Designing a nanobody against an Rrf2 family regulator

The starting design is a 119-residue nanobody that sits against a Hyphomonas Rrf2 family transcriptional regulator mainly through CDR2 and CDR3. All structures and binding effects here are computed and would need checking by experiment. Numbering runs sequentially along each chain.

Target: MRLTSFTDYGLRMLMRMAAAPDCSLSTAQLSEEFGLSRNHLAKIMQRLVEAGVVTTRRGAGGGARLVTAPQNLKLGDLVEILEDGQALVECFANGGGSCSIIRHCRLRTRLQSAGDAFLADLNQSTLADISLASTKI

Starting design: QVQLQESGGGLVQAGGSLRLSCAASGITLSEYNAAWYRQTPGKQRERIAIIFSAGFRYYVDSVKGRFTISRDDAKNTMYLQMNSLIPEDTAVYYCNLRNYDPGRRREFWGRGTQVTVSS

In CDR2, Phe52 packs on the target's Asp77, Glu80 and Ile81, with residues 56 to 58 making further contacts. In CDR3, Tyr100 lies against the target's helical Asp116, Leu119 and Ala120, and Arg98 forms a salt bridge with Asp116. The binder's Asn33 hydrogen-bonds to Asp77, while its framework Arg47 and Lys64 pair with Glu80 and Glu50, respectively. Each step makes substitutions in the binder and is compared with the running best, initially this design.

Q: Step 1 combines F52E and R57G. Phe52 packs on the target's Asp77, Glu80 and Ile81, and Arg57 shares a backbone hydrogen bond with its Ala51. Does the pair favour binding or disfavour it?

A: It strongly disfavours predicted binding and is dropped. The variant cannot be placed reliably on the target. Glutamate may be repelled by the two acids, and glycine may loosen CDR2, but their effects cannot be separated.

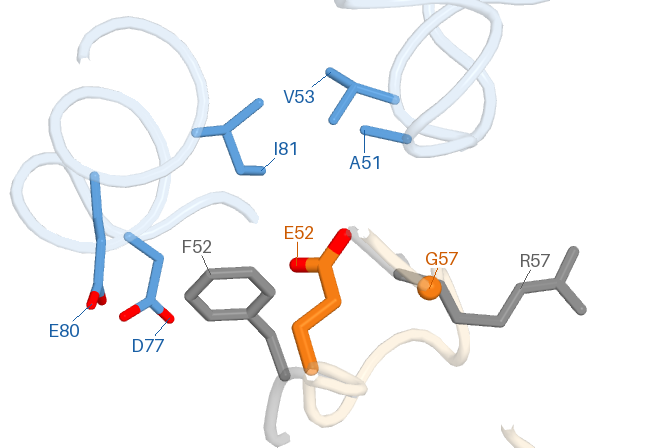
F52E and R57G, overlaid on the earlier pose near Ala51, Asp77, Glu80 and Ile81, with old side chains gray, new ones orange and target residues blue. Dashes in these pictures mark polar contacts in a single prediction; the text goes by what most predictions agree on, which may be fewer bonds.

Q: Step 2 makes R57K, Y58F, D101E and P102D. Arg57 bonds to the target's Ala51, Tyr58 packs on and hydrogen-bonds to its Asp84, Pro102 touches its Gln124, and Asp101 has no stable contact. Should this set be avoided?

A: Not necessarily; it is predicted to be neutral, and the running best stands. Lys57 keeps the backbone bond, Phe58 keeps only the packing, and Glu101 and Asp102 make no lasting contact. The tyrosine hydroxyl and proline contact seem dispensable, unless the changes offset one another.

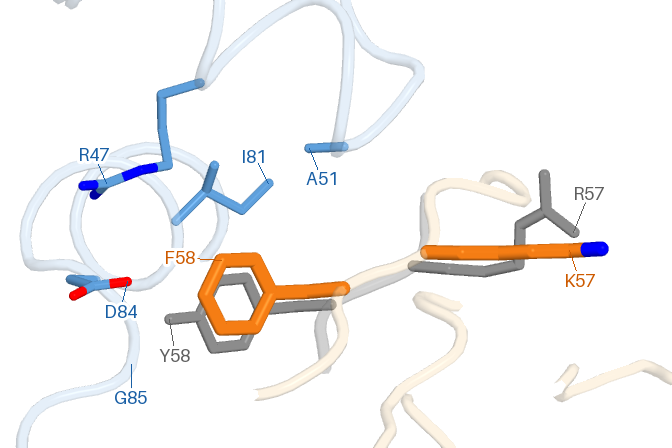
Y58F and R57K near the target's Ala51, Ile81 and Asp84.

Q: Step 3 makes F52R, replacing the ring that rests on the target's Asp77, Glu80 and Ile81. Is binding enhanced?

A: No, predicted binding is greatly diminished, and the variant is discarded. No dependable pose emerges. Although arginine complements the acids in charge, this site probably needs a flat, hydrophobic ring to cover Ile81.

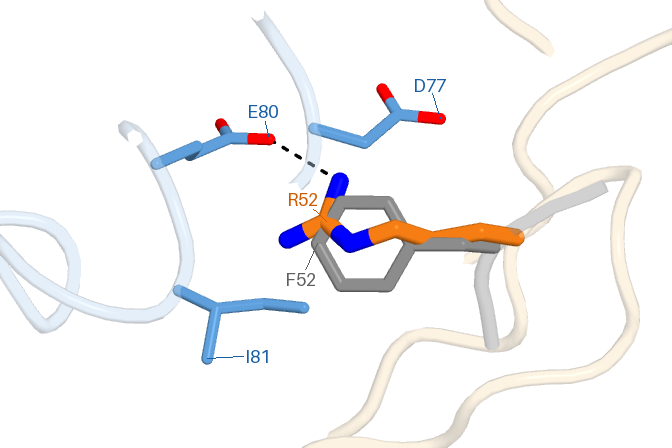
F52R with the target's Asp77, Glu80 and Ile81.

Q: Step 4 makes S53T in CDR2, where Ser53 just grazes the target's Lys74. Hypothetically, would this make the binder worse or better?

A: Neither, by prediction, so serine stays. Thr53 brushes Lys74 and Asp77, apparently too lightly for its extra methyl group to matter.

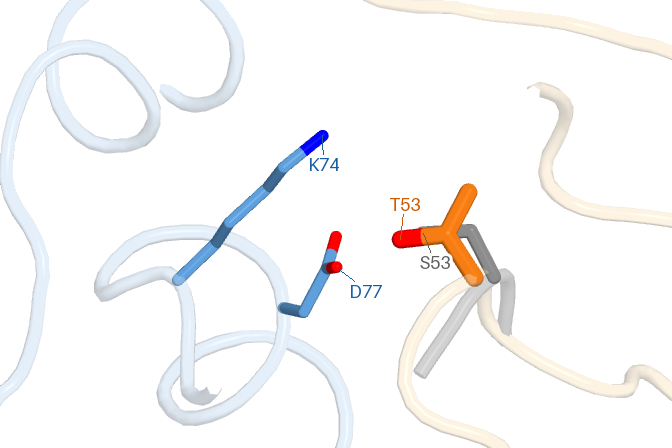
S53T beside the target's Lys74 and Asp77.

Q: Step 5 makes D101W at a CDR3 position with no persistent target contact. How would you characterise its effect?

A: Unfavourable: predicted binding suffers, and Asp101 is retained. Trp101 finds no steady partner either, so contacts do not explain the loss. Its bulk might disturb the loop beside Tyr100.

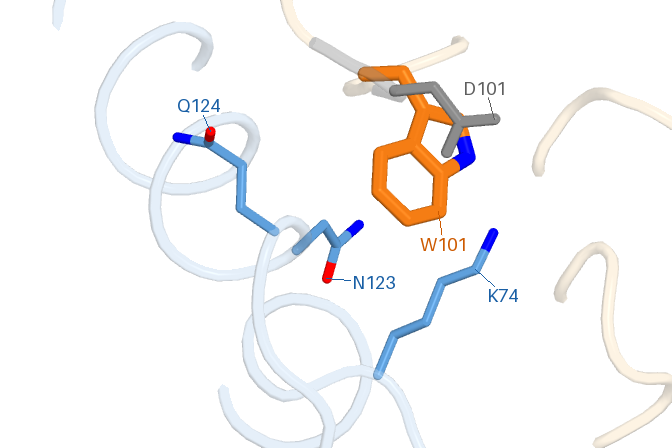
D101W with the target's Lys74, Asn123 and Gln124.

Q: Step 6 combines F56P and R104K. Phe56 packs on the target's Gly52, Val53, Leu73 and Ile81, while Arg104 in CDR3 has no regular partner. Does the pair favour binding or disfavour it?

A: It strongly favours predicted binding, and both substitutions enter the running best. Pro56 packs only on Val53, and Lys104 stays unengaged, so the gain is not explained by added contact at either site. Proline may stiffen CDR2 in a useful shape, but neither change is tested alone.

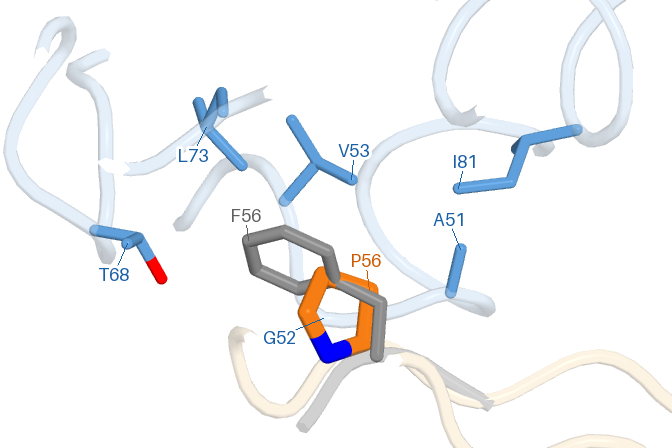
F56P near the target's Gly52, Val53, Leu73 and Ile81.

Q: Step 7 makes Y58R. Tyr58 now hydrogen-bonds to the target's Asp84, including its backbone, and packs on Asp84 and Gly85. Should this substitution be avoided?

A: No, it boosts predicted binding and joins the running best. Arg58 forms salt bridges with the target's Glu50 and Asp84 and packs on Ala51 and Ile81. Reaching two acids with one long, positive side chain probably outweighs the nearby like charge of the target's Arg47.

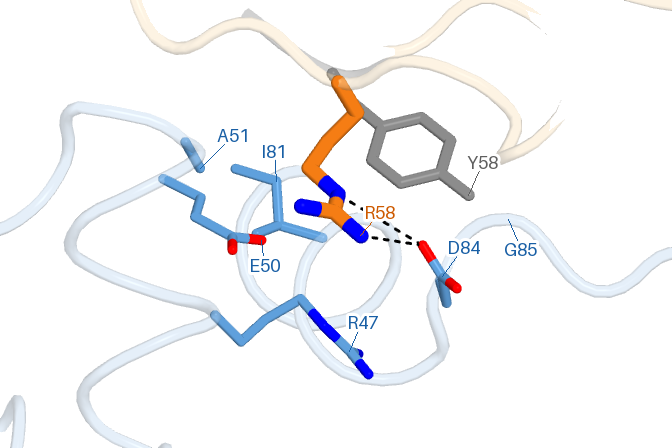
Y58R among the target's Arg47, Glu50, Ala51, Ile81 and Asp84.

Q: Step 8 makes F52L, R57E, R58I and Y100S. Phe52 covers the target's Asp77, Glu80 and Ile81; Arg57 bonds to Ala51; Arg58 bridges Glu50 and Asp84; and Tyr100 packs on Asp116, Leu119, Ala120 and Asn123. Is binding enhanced?

A: No, the prediction is greatly diminished binding, and all four are rejected. The nanobody adopts a different pose. Leu52 merely skims the target's Asn72, Leu73 and Ile81, Glu57 loses contact, Ile58 rests on Gly52, and Ser100 hydrogen-bonds to Glu80. Removing two rings and both of Arg58's salt bridges together plausibly unseats it.

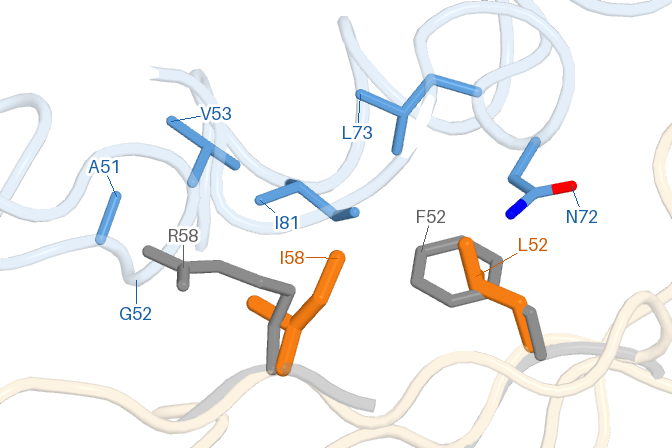
R58I and F52L, with the old binder overlaid on the new pose, near the target's Gly52, Asn72, Leu73 and Ile81.

Q: Step 9 pairs N99E and E107D in CDR3, where neither original residue holds a target contact. Would this be expected to make the binder worse or better?

A: Much worse, in the model, so the pair is dropped. Neither new residue engages the target, but the binder's Tyr100 loses its packing on Asp116. An added negative charge beside Tyr100 may shift the loop, although this step cannot apportion the blame.

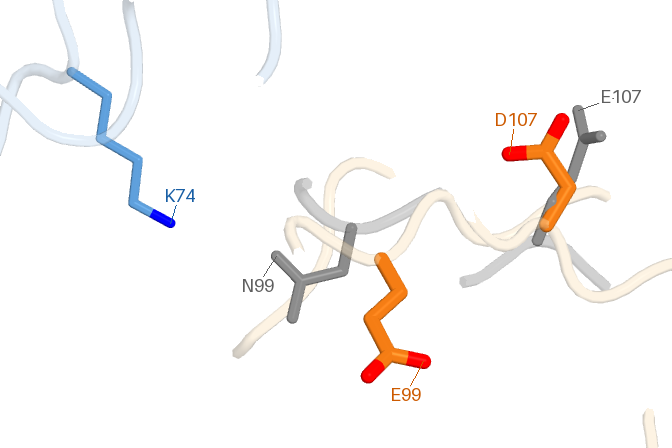
N99E and E107D with the target's Lys74.

Q: Step 10 makes Y32N in CDR1, where Tyr32 has no steady target contact. How would you characterise its effect?

A: Neutral: predicted binding is about the same, and the running best stands. Asn32 is equally unengaged, suggesting that this ring contributes little to the interface.

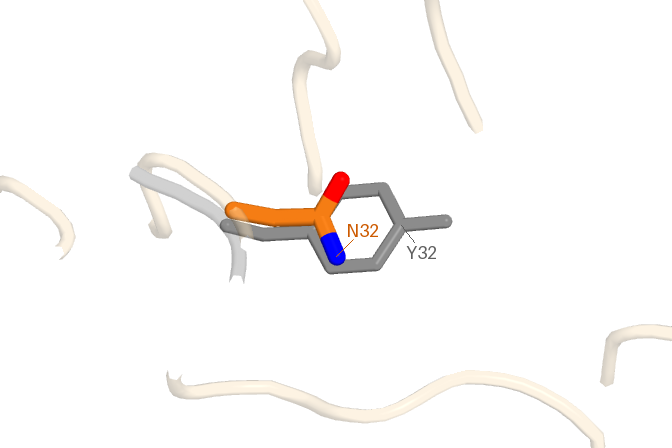
Y32N, with no target residue near enough to draw.

Q: Step 11 makes F52H, R58W, Y100I and R105L. Phe52 and Tyr100 pack around the target's Ile81 and Leu119, respectively, Arg58 bridges Glu50 and Asp84, and Arg105 packs on and pairs with Asp116. Does the set favour binding or disfavour it?

A: It heavily disfavours computed binding and is discarded. His52 keeps the target's Asp77 and Ile81 but loses Glu80. Trp58 hydrogen-bonds to Asp84 and packs on it and Gly85, Ile100 retains only Leu119 and Asn123, and Leu105 scarcely reaches Asp116. Lost salt bridges and thinner packing probably outweigh new contacts from the binder's Glu46 to Asn94 and Pro56 to Leu73.

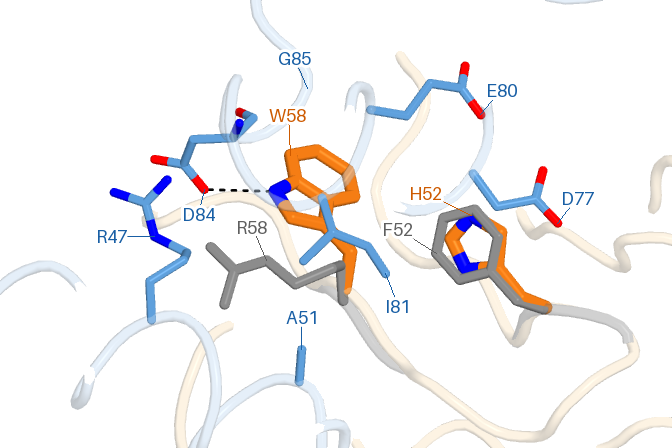
R58W and F52H near the target's Asp77, Glu80, Ile81 and Asp84.

Q: Step 12 makes E107D alone, shortening an acid that has no stable target partner. Should it be avoided?

A: Not necessarily; the prediction is neutral, and Glu107 stays. Asp107 also makes no lasting contact. This points to N99E, alone or in combination, as the source of the loss in step 9.

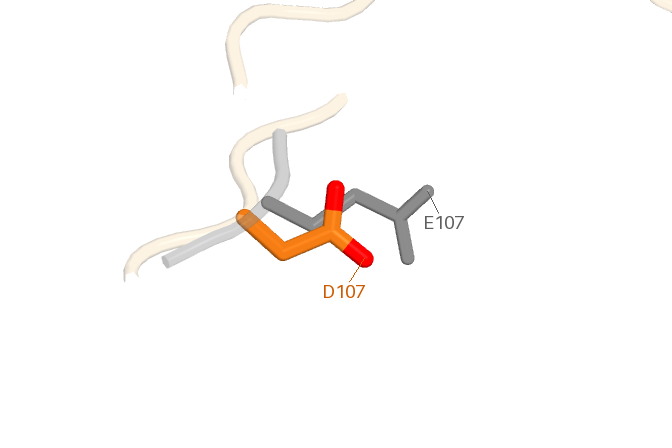
E107D, with no target residue within drawing range.

Q: Step 13 makes R57T, where Arg57 hydrogen-bonds backbone to backbone with the target's Ala51. Is binding enhanced?

A: No, predicted binding is essentially unaltered, as is the running best. Thr57 keeps the bond, which uses main-chain atoms and evidently needs neither arginine's length nor its charge.

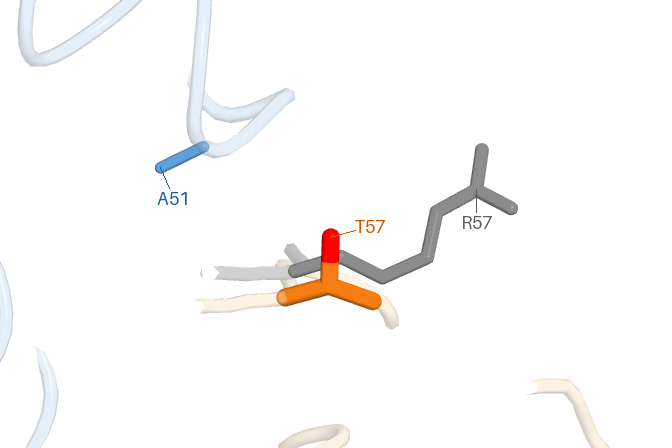
R57T beside the target's Ala51.

Q: Step 14 makes R57D at that same contact with the target's Ala51. Hypothetically, would this make the binder worse or better?

A: Worse, by prediction, and it is not kept. Asp57 preserves the backbone bond, so the cause likely lies in its side chain. Since neutral threonine is tolerated, a negative charge near the target's Glu50 is a plausible culprit.

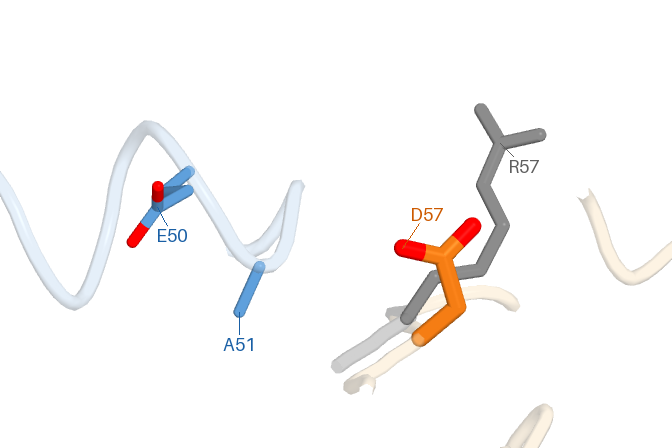
R57D near the target's Glu50 and Ala51.

Q: Step 15 combines Y32N, A34L, R57T and P102G. Tyr32 and Ala34 in CDR1 lack steady contacts, Arg57 bonds to the target's Ala51, and Pro102 packs on its Gln124. How would you characterise the effect?

A: Favourable: predicted binding improves, and all four are kept. Thr57 retains the backbone bond, while Asn32, Leu34 and Gly102 make no steady contact. The binder's Arg98 gains a salt bridge with Glu80, and Tyr100 loses its packing on Asp116, hinting that CDR3 resettles. Y32N and R57T were each neutral alone, so A34L, P102G or the combination may be responsible.

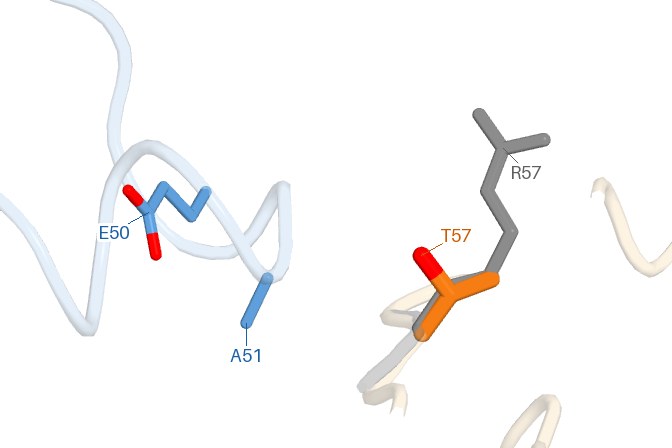
R57T with the target's Glu50 and Ala51.

The overall best design carries Y32N, A34L, F56P, R57T, Y58R, P102G and R104K. It is predicted to bind far better than the start, with a confidently modelled interface.

Final design: QVQLQESGGGLVQAGGSLRLSCAASGITLSENNLAWYRQTPGKQRERIAIIFSAGPTRYVDSVKGRFTISRDDAKNTMYLQMNSLIPEDTAVYYCNLRNYDGGKRREFWGRGTQVTVSS

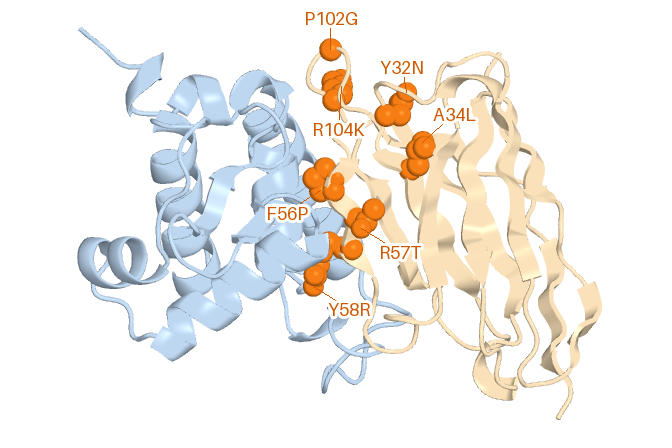
The final complex, with the target pale blue, the binder pale orange and side chains that differ from the start as orange spheres.

For this target, the predictions favour aromatic packing flanked by positive charges. They favour keeping the binder's Phe52 over Asp77, Glu80 and Ile81, and Tyr100 against Leu119, Ala120 and Asn123, although Tyr100 is only replaced alongside other residues. Arginine suits position 58, where it reaches Glu50 and Asp84. The binder's Arg47 and Arg98 pair with Glu80, Lys64 with Glu50 and Arg105 with Asp116, while Asn33 hydrogen-bonds to Asp77. Proline at 56, introduced with Lys104, fits against Ala51, Val53 and Ile81, and position 57 supplies a backbone bond with either a basic residue or threonine.

The predictions argue against a charged residue at 52, aspartate at 57, tryptophan at 101, probably glutamate at 99, and replacing several of the packing and salt-bridging residues at once.